A tyrosine on a loop of the single-stranded DNA-binding protein from Bacillus phage PZA is the landmark of this site, and both chains of the starting antibody Fv gather around it.

Target sequence: MENTNIVKATFDTETLEGQIKIFNAQTGGGQSFKNLPDGTIIEATAIAQYKQVSDTYGDAKEETVTTIFAADGSLYSAISKTVAEAASDLIDLVTRHKLETFKVKVVQGTSSKGNVFFSLQLSL

Starting Fv: VH: QVQLQESGAGLVKPSETLSLTCGVAGGSISGYYWSWIRQPPGKGLEWIGEIDHSGSTNYNPSLKSRVTISVDTSKSQFSLKLSSVTAADTAVYYCARKPKNKYRPLPFGYWGQGTLVTVSS VL: DIQMTQSPSILSASVGDRVTITCRASQSIHDELAWYQQKPGKAPTLVIYDASHLLSGVPSRFSGTESGTEFTLTISSLQPDDFATYYCQQYLSIAPTFGQGTKLEIK

Folding the sequences together gives this model.
Amino acid sequence: MENTNIVKATFDTETLEGQIKIFNAQTGGGQSFKNLPDGTIIEATAIAQYKQVSDTYGDAKEETVTTIFAADGSLYSAISKTVAEAASDLIDLVTRHKLETFKVKVVQGTSSKGNVFFSLQLSL
Amino acid sequence: QVQLQESGAGLVKPSETLSLTCGVAGGSISGYYWSWIRQPPGKGLEWIGEIDHSGSTNYNPSLKSRVTISVDTSKSQFSLKLSSVTAADTAVYYCARKPKNKYRPLPFGYWGQGTLVTVSS
Amino acid sequence: DIQMTQSPSILSASVGDRVTITCRASQSIHDELAWYQQKPGKAPTLVIYDASHLLSGVPSRFSGTESGTEFTLTISSLQPDDFATYYCQQYLSIAPTFGQGTKLEIK
């Protein structure tokens, strides 16, 4: 099992259980949350950020992957700078307050430059 | 180094079936979608469809009723059949490869040289 | 279907010029856009994907940007090798679509 430069997670990534979570996120049949409607609520138990290097066109590209681990066992992932930024803040909040379950809201917005983006919010 | 090569008849009569084969050398068939893309002379590009190593296909809706794409993994080949052709199907036909990616779709990184197919009586 | 509209259809320019080619999507495609270069008698070659990511081996004078549904390809100082036809392509949908092309000609 290859460790892919964990950036942040709401769980201990050095344990076997943490390593299995990351392995399953990288190899498992999760789905992109870019296909979810704006405002979708995910009941989550964990979030992780990790870096991967892809060599898709003979060109190495480092990407930050954000994965949400849902309570029902579903995995939702995206490669997005705005998602990664929001996820970093959410991981800090979840970790500081020791939340075992939490609601994550998928937000689709428009930047000041007119670009469509995805982000995440905690929902109470 | 992956190389793609189209082959097949360069002249097809109207109402008949255009049939092409793409040979794949220097790489694995699995992990990719293998596509057919065409370009009428002096015009732009049109995606026809794709297949993966398991035989799963996706077709351009505007052509779907006339298109069959197949794969022969033992020969590292995939093929195109386009039925009931007309002069409008005259084009350079390319085969191309795009990688599968769990997180997002990806564009075509490797293309064959292309082969002109003319539909004429 | 997602339509991709390129402009201009033909662009005449001189070596050393800065040129910009525009592609507009009929709806949001996020950053799921590629640019291809095609020389006469040759297959297209991928230059940029994800709107702005330059492939290794492509000269740094090439760049891509996005604003809303408008995407641009810029060549900062044209070289003789850059005269070609350029196509954009969206890959948000399963059935990708291409722009009509921009022919970049020597003036």
């Amino acid at each position: 099992m290859e460790n892919t430069n964990i950036v942040k997670a709401t769980f201990d990534t050095e344990t076997l259980e943490g390593q299995i979570k990351i392995f399953n996120a990288q190899t498992g049949g999760g789905q992109s949350f870019k296909n979810l409607p704006d405002g979708t609520i995910i009941e989550a138990t964990a979030i992780a950020q990790y870096k991967q290097v892809s060599d898709t066109y003979g060109d190495a590209k480092e990407e930050t992957v954000t994965t949400i681990f849902a309570a029902d066992g579903s995995l939702y992932s995206a490669i997005s700078k705005t998602v990664a930024e929001a996820a970093s803040d959410l991981i800090d909040l979840v970790t500081r307050h020791k939340l075992e379950t939490f609601k994550v809201k998928v937000v689709q917005g428009t930047s000041s430059k007119g670009n469509v983006f995805f982000s995440l919010q905690l929902s109470l | 180094q992956v190389q793609l090569q189209e082959s097949g008849a360069g002249l097809v009569k109207p109402s008949e079936t255009l049939s092409l084969t793409c040979g794949v050398a220097g790489g694995s068939i699995s992990g990719y979608y293998w596509s057919w893309i065409r370009q009428p002379p002096g015009k732009g590009l049109e995606w026809i469809g794709e297949i993966d190593h398991s035989g799963s296909t996706n077709y351009n809706p505007s052509l779907k009723s006339r298109v069959t794409i197949s794969v022969d993994t033992s020969k590292s080949q995939f093929s195109l059949k386009l039925s009931s052709v007309t002069a409008a199907d005259t084009a350079v036909y390319y085969c191309a490869r795009k990688p599968k990616n769990k997180y997002r779709p990806l564009p075509f990184g490797y293309w064959g040289q292309g082969t002109l197919v003319t539909v004429s009586s | 279907d997602i339509q991709m509209t390129q402009s201009p259809s033909i662009l005449s320019a001189s070596v050393g010029d800065r040129v910009t080619i525009t592609c507009r999507a009929s709806q949001s495609i996020h950053d799921e856009l590629a640019w291809y270069q095609q020389k006469p008698g040759k297959a297209p070659t991928l230059v940029i994907y994800d709107a702005s990511h330059l492939l290794s081996g492509v000269p740094s004078r090439f760049s891509g940007t996005e604003s809303g549904t408008e995407f641009t390809l810029t060549i900062s100082s044209l070289q003789p090798d850059d005269f070609a036809t350029y196509y954009c392509q969206q890959y948000l949908s399963i059935a990708p679509t291409f722009g009509q092309g921009t022919k970049l000609e020597i003036k």

All structures and outcomes here come from computation, with nothing measured at the bench. Binder residues are marked HC or LC for heavy or light chain, and unmarked ones belong to the target. Numbering is sequential along each chain.

That tyrosine, Tyr57, lies against HC Pro99 and HC Pro107 as well as LC Leu46, LC Tyr49 and LC Leu55. Salt bridges join HC Arg104 to Glu63, LC Asp50 to Lys61, and LC Glu32 to Lys34.

## Candidate 1: the ends of CDR-H3

HC Pro99→Lys with HC Gly109→Trp is expected to hurt. The proline rests on Thr56 and Tyr57, while the glycine only grazes Tyr57. Larger side chains may crowd this loop, but the candidate has no reliable pose in which to check.

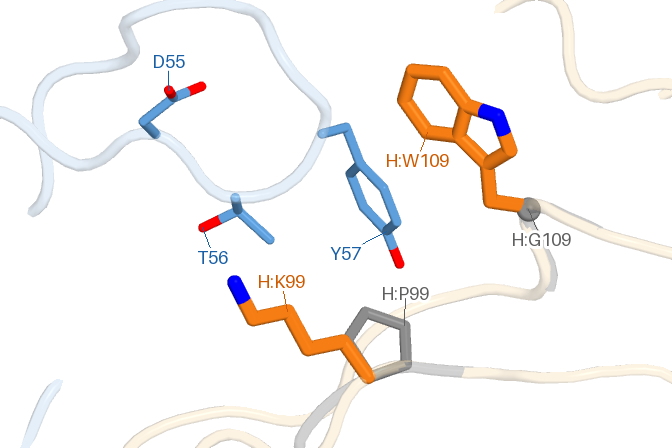
HC Pro99→Lys and HC Gly109→Trp near Thr56 and Tyr57, with the old binder overlaid on the new pose, old side chains gray, new ones orange and target residues blue. These views use one predicted model apiece and draw its polar contacts as dashes; the text goes by what most predictions agree on, which may be fewer bonds.

## Candidate 2: a longer acid

LC Asp50→Glu is predicted to leave binding about the same. Either acid forms a salt bridge with Lys61, suggesting that the flexible lysine accommodates the extra length. The starting Fv remains the best design so far.

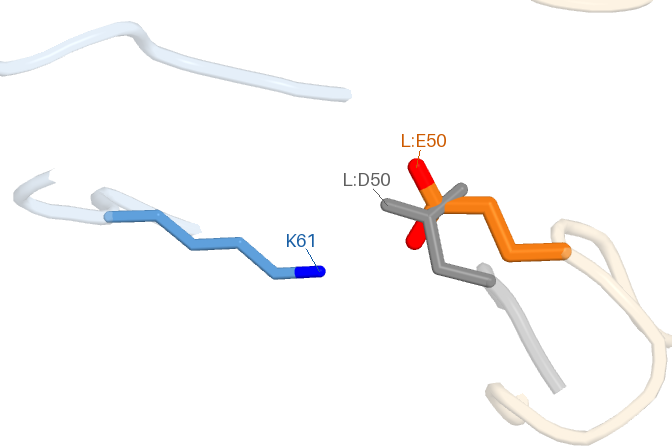
LC Asp50→Glu beside the target's Lys61.

## Candidate 3: an acid and a ring

Pairing HC Leu106→Asp with LC His30→Tyr is predicted to diminish binding. Beforehand, the leucine brushes Thr56 and Tyr57, and the histidine leans on Phe118. An aspartate might be repelled by Glu63, though the new pose is too uncertain to blame either replacement.

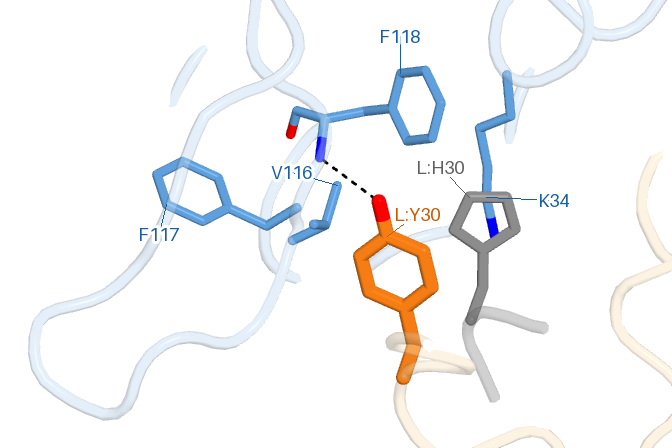
LC His30→Tyr with the target's Lys34, Val116 and Phe118.

## Candidate 4: moving a charge

HC Lys102→Thr plus HC Leu106→Arg is expected to hurt. The lysine donates hydrogen bonds to the backbone of Ala25 and Gly28, which threonine is probably too short to reach. No dependable pose emerges to show what the arginine does.

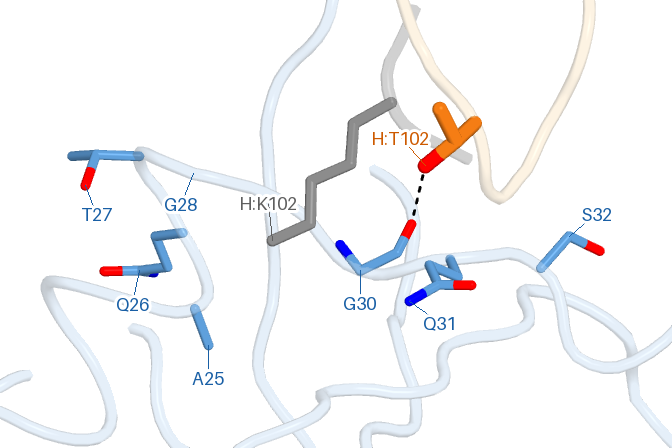
HC Lys102→Thr beside the target's Ala25, Gly28 and Gly30.

## Candidate 5: CDR-H3 and CDR-L2

Together, HC Leu106→Tyr and LC Ser52→Asp are predicted to boost binding. Where leucine hardly met Thr56 and Tyr57, tyrosine lies against both and hydrogen-bonds to Glu63. A ring tipped with a hydroxyl suits this mix of aromatic and polar surface. Nearby, HC Lys102 gains a hydrogen bond to the Gly30 backbone, and HC Arg104 settles against Ile79.

LC position 52 makes no lasting contact in either form, so the tyrosine is the likelier cause, although it is never tested alone. Both replacements are carried forward.

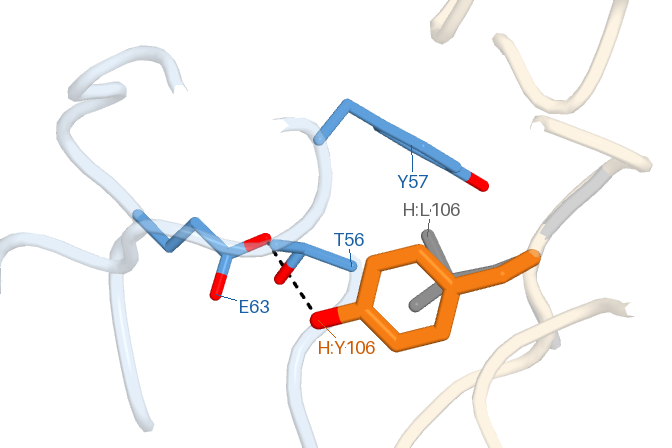
HC Leu106→Tyr with Thr56, Tyr57 and Glu63, the old binder overlaid on the new pose.

## Candidate 6: arginine to valine

On its own, HC Arg104→Val is expected to hurt badly. Despite sitting near the positive Lys61, the arginine pairs with Glu63 and lies along Ile79. Valine has neither the charge nor the reach, which plausibly explains why the complex no longer finds a convincing pose.

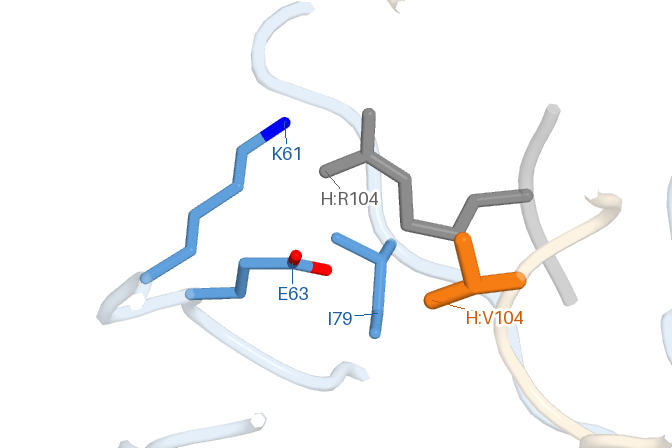
HC Arg104→Val among the target's Lys61, Glu63 and Ile79.

## Candidate 7: the light-chain loops

LC His30→Asp, LC His53→Tyr and LC Ala95→Leu are predicted to boost binding greatly. LC His30, which by now rests on Thr82, gives way to an aspartate that keeps this contact, hydrogen-bonds to Ser80 and Thr82, and forms a salt bridge with Lys34. A small carboxylate is a natural partner for hydroxyls beside a lysine.

LC Tyr53 trades the histidine's hydrogen bond to Asp59 for packing there, while staying against Lys61. LC position 95 has no stable contact before or after. Their separate shares are unknown, and all three enter the best design so far.

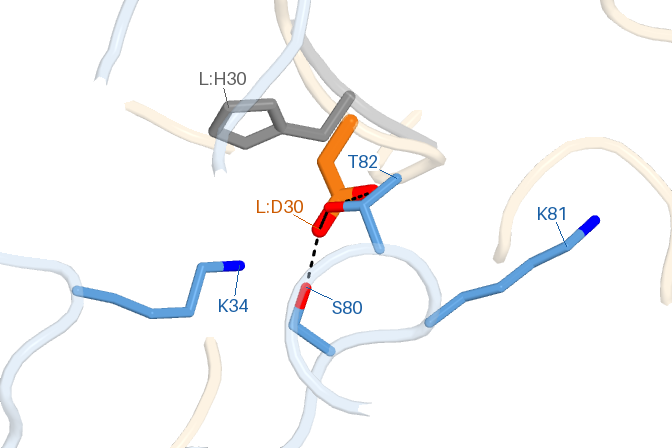
LC His30→Asp with Lys34, Ser80 and Thr82, the old binder overlaid on the new pose.

## Candidate 8: charges around Lys61

HC Arg104→Lys combined with LC Tyr53→Glu is expected to hurt. The new lysine still touches Ile79 but misses Glu63, so positive charge alone seems insufficient. The glutamate gives up Asp59 and pairs with Lys61, while LC Asp50 loses its own bridge to that residue, as though the acids compete.

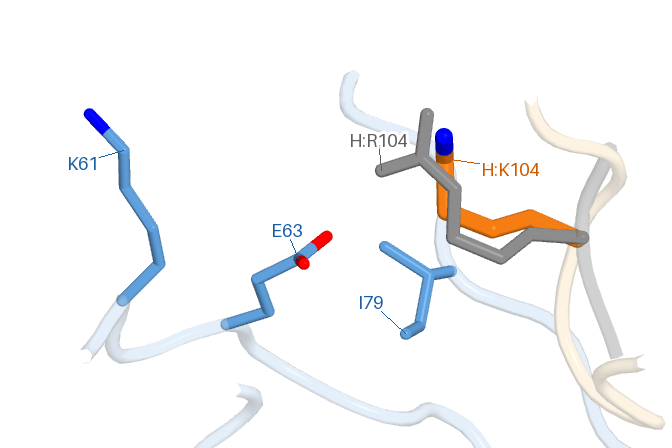
HC Arg104→Lys with the target's Lys61, Glu63 and Ile79.

## Candidate 9: relocating a tyrosine

HC Pro99→Tyr and HC Tyr103→Ser are predicted to diminish binding sharply. The serine preserves contact with Ser77, Ala78 and Ile79, including the main-chain hydrogen bond to Ile79. HC Tyr99 keeps Thr56 but exchanges Tyr57 for Ser54. The pose shifts, and LC Asp30 loses its hydrogen bonds to Ser80 and Thr82, so the cost may be spread across the interface.

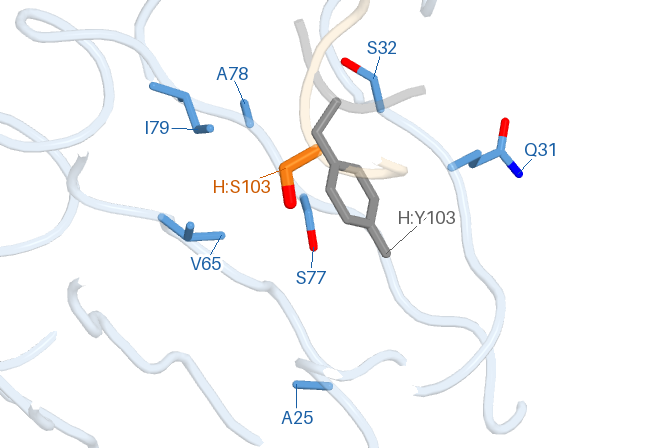
HC Tyr103→Ser beside the target's Ser77, Ala78 and Ile79.

## Candidate 10: ring to amide

The single replacement LC Tyr53→Asn is expected to hurt. Tyrosine covers Asp59 and Lys61, whereas asparagine scarcely reaches Lys61. This argues that the ring's broad surface is useful here.

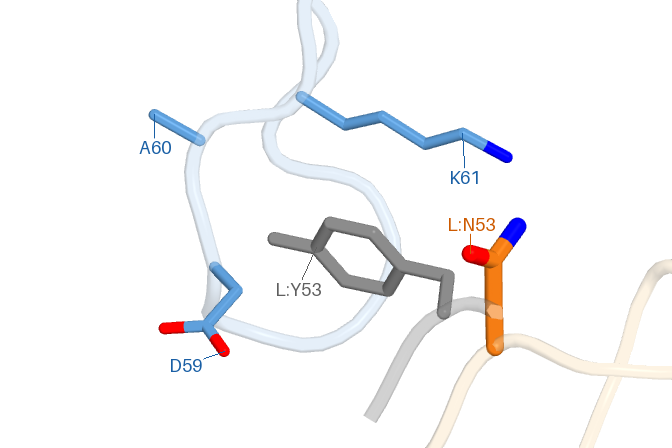
LC Tyr53→Asn beside the target's Asp59, Ala60 and Lys61.

## Candidate 11: hydrophobic bulk

A candidate carrying HC Lys102→Phe, HC Gly109→Leu and LC Tyr49→Trp is predicted to diminish binding. Phenylalanine retains a main-chain hydrogen bond to Ser32 but cannot replace the lysine's bonds to the Gly28 and Gly30 backbone. The leucine now presses on Tyr57, and the tryptophan keeps the contacts with Tyr57 and Lys61. The pose moves, however, and LC Glu32 loses its salt bridge to Lys34. The added packing apparently fails to repay these polar losses.

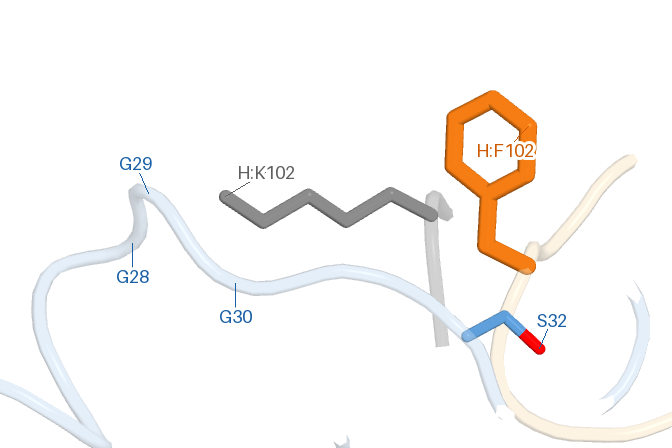
HC Lys102→Phe with the target's Gly28, Gly30 and Ser32.

## Candidate 12: CDR-H3 and CDR-L3

Taken together, HC Pro99→Glu, HC Tyr106→Val and LC Leu92→Trp are expected to hurt. The glutamate holds Thr56 but loses Tyr57, and valine only skims the pair that tyrosine covered. Tryptophan finds Val116, where leucine merely grazed Lys34. Thinner packing around Tyr57 is a reasonable explanation.

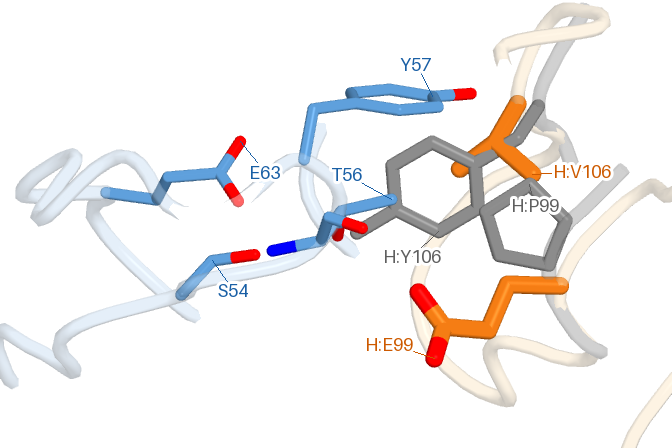
HC Tyr106→Val and HC Pro99→Glu near the target's Thr56, Tyr57 and Glu63.

## Candidate 13: proline to leucine

HC Pro105→Leu is predicted to boost binding, and it joins the best design so far. The contacts do not explain this, since proline only brushes Lys34 and leucine has no persistent partner. Removing the proline may let the loop sit more comfortably.

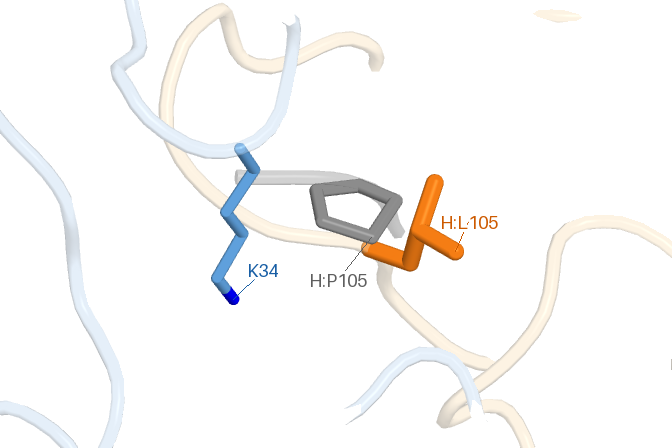
HC Pro105→Leu with the target's Lys34.

## Candidate 14: neutralizing charges

HC Lys102→Gln, HC Arg104→Met and LC Glu32→Tyr are expected to hurt severely. They remove the amine that bonds to the Gly28 and Gly30 backbone, the charge that pairs with Glu63, and an acid now only lightly touching Lys34 and Ile79. No trustworthy pose results. Losing the arginine is a likely contributor, given the valine result.

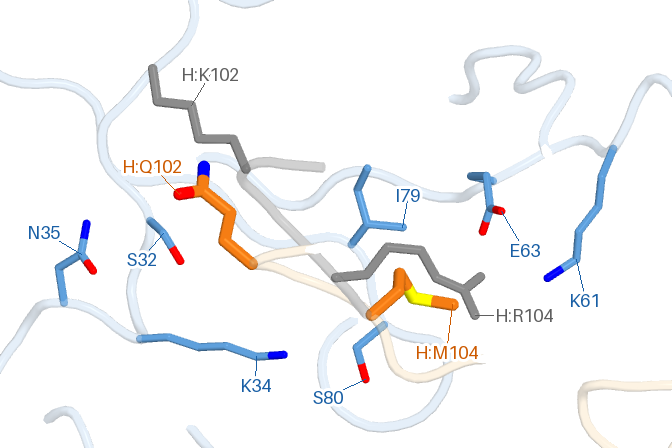
HC Arg104→Met and HC Lys102→Gln with the target's Ser32, Glu63 and Ile79.

## What the target wants

The best design overall is candidate 13, predicted to bind far better than the start, with a confidently modelled interface. It carries HC Pro105→Leu, HC Leu106→Tyr, LC His30→Asp, LC Ser52→Asp, LC His53→Tyr and LC Ala95→Leu.

Final Fv: VH: QVQLQESGAGLVKPSETLSLTCGVAGGSISGYYWSWIRQPPGKGLEWIGEIDHSGSTNYNPSLKSRVTISVDTSKSQFSLKLSSVTAADTAVYYCARKPKNKYRLYPFGYWGQGTLVTVSS VL: DIQMTQSPSILSASVGDRVTITCRASQSIDDELAWYQQKPGKAPTLVIYDADYLLSGVPSRFSGTESGTEFTLTISSLQPDDFATYYCQQYLSILPTFGQGTKLEIK

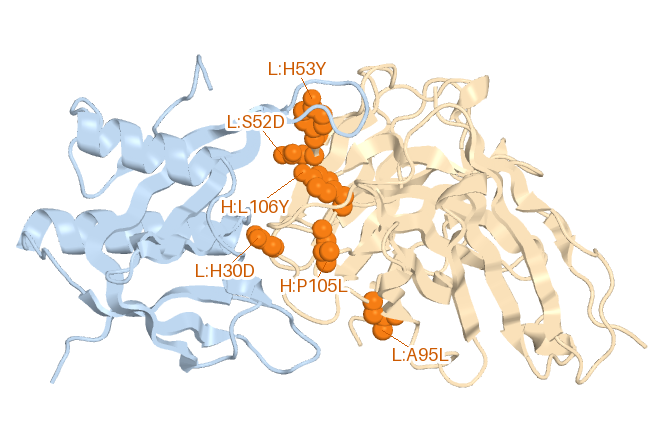
The final complex, with the target pale blue, the binder pale orange and side chains that differ from the start as orange spheres.

The predictions favor enclosing Tyr57 with HC Pro99, HC Tyr106 and HC Pro107, together with LC Leu46, LC Tyr49 and LC Leu55. They also favor an aromatic ring at LC position 53, across Asp59 and Lys61, and leucine over proline at HC position 105. HC Tyr103 extends the packing along Ser77 to Ile79.

Around this core, the preferred side chains have specific polar partners: arginine at HC position 104 for Glu63, lysine at HC position 102 for the glycine-rich backbone, aspartate at LC position 30 for Ser80 to Thr82, and either acid at LC position 50 for Lys61.

The clearest things to avoid are giving up HC Arg104 and shrinking LC Tyr53. Replacing HC Pro99 or HC Lys102, or enlarging HC Gly109, also looks unfavorable, although each is tested only alongside other replacements.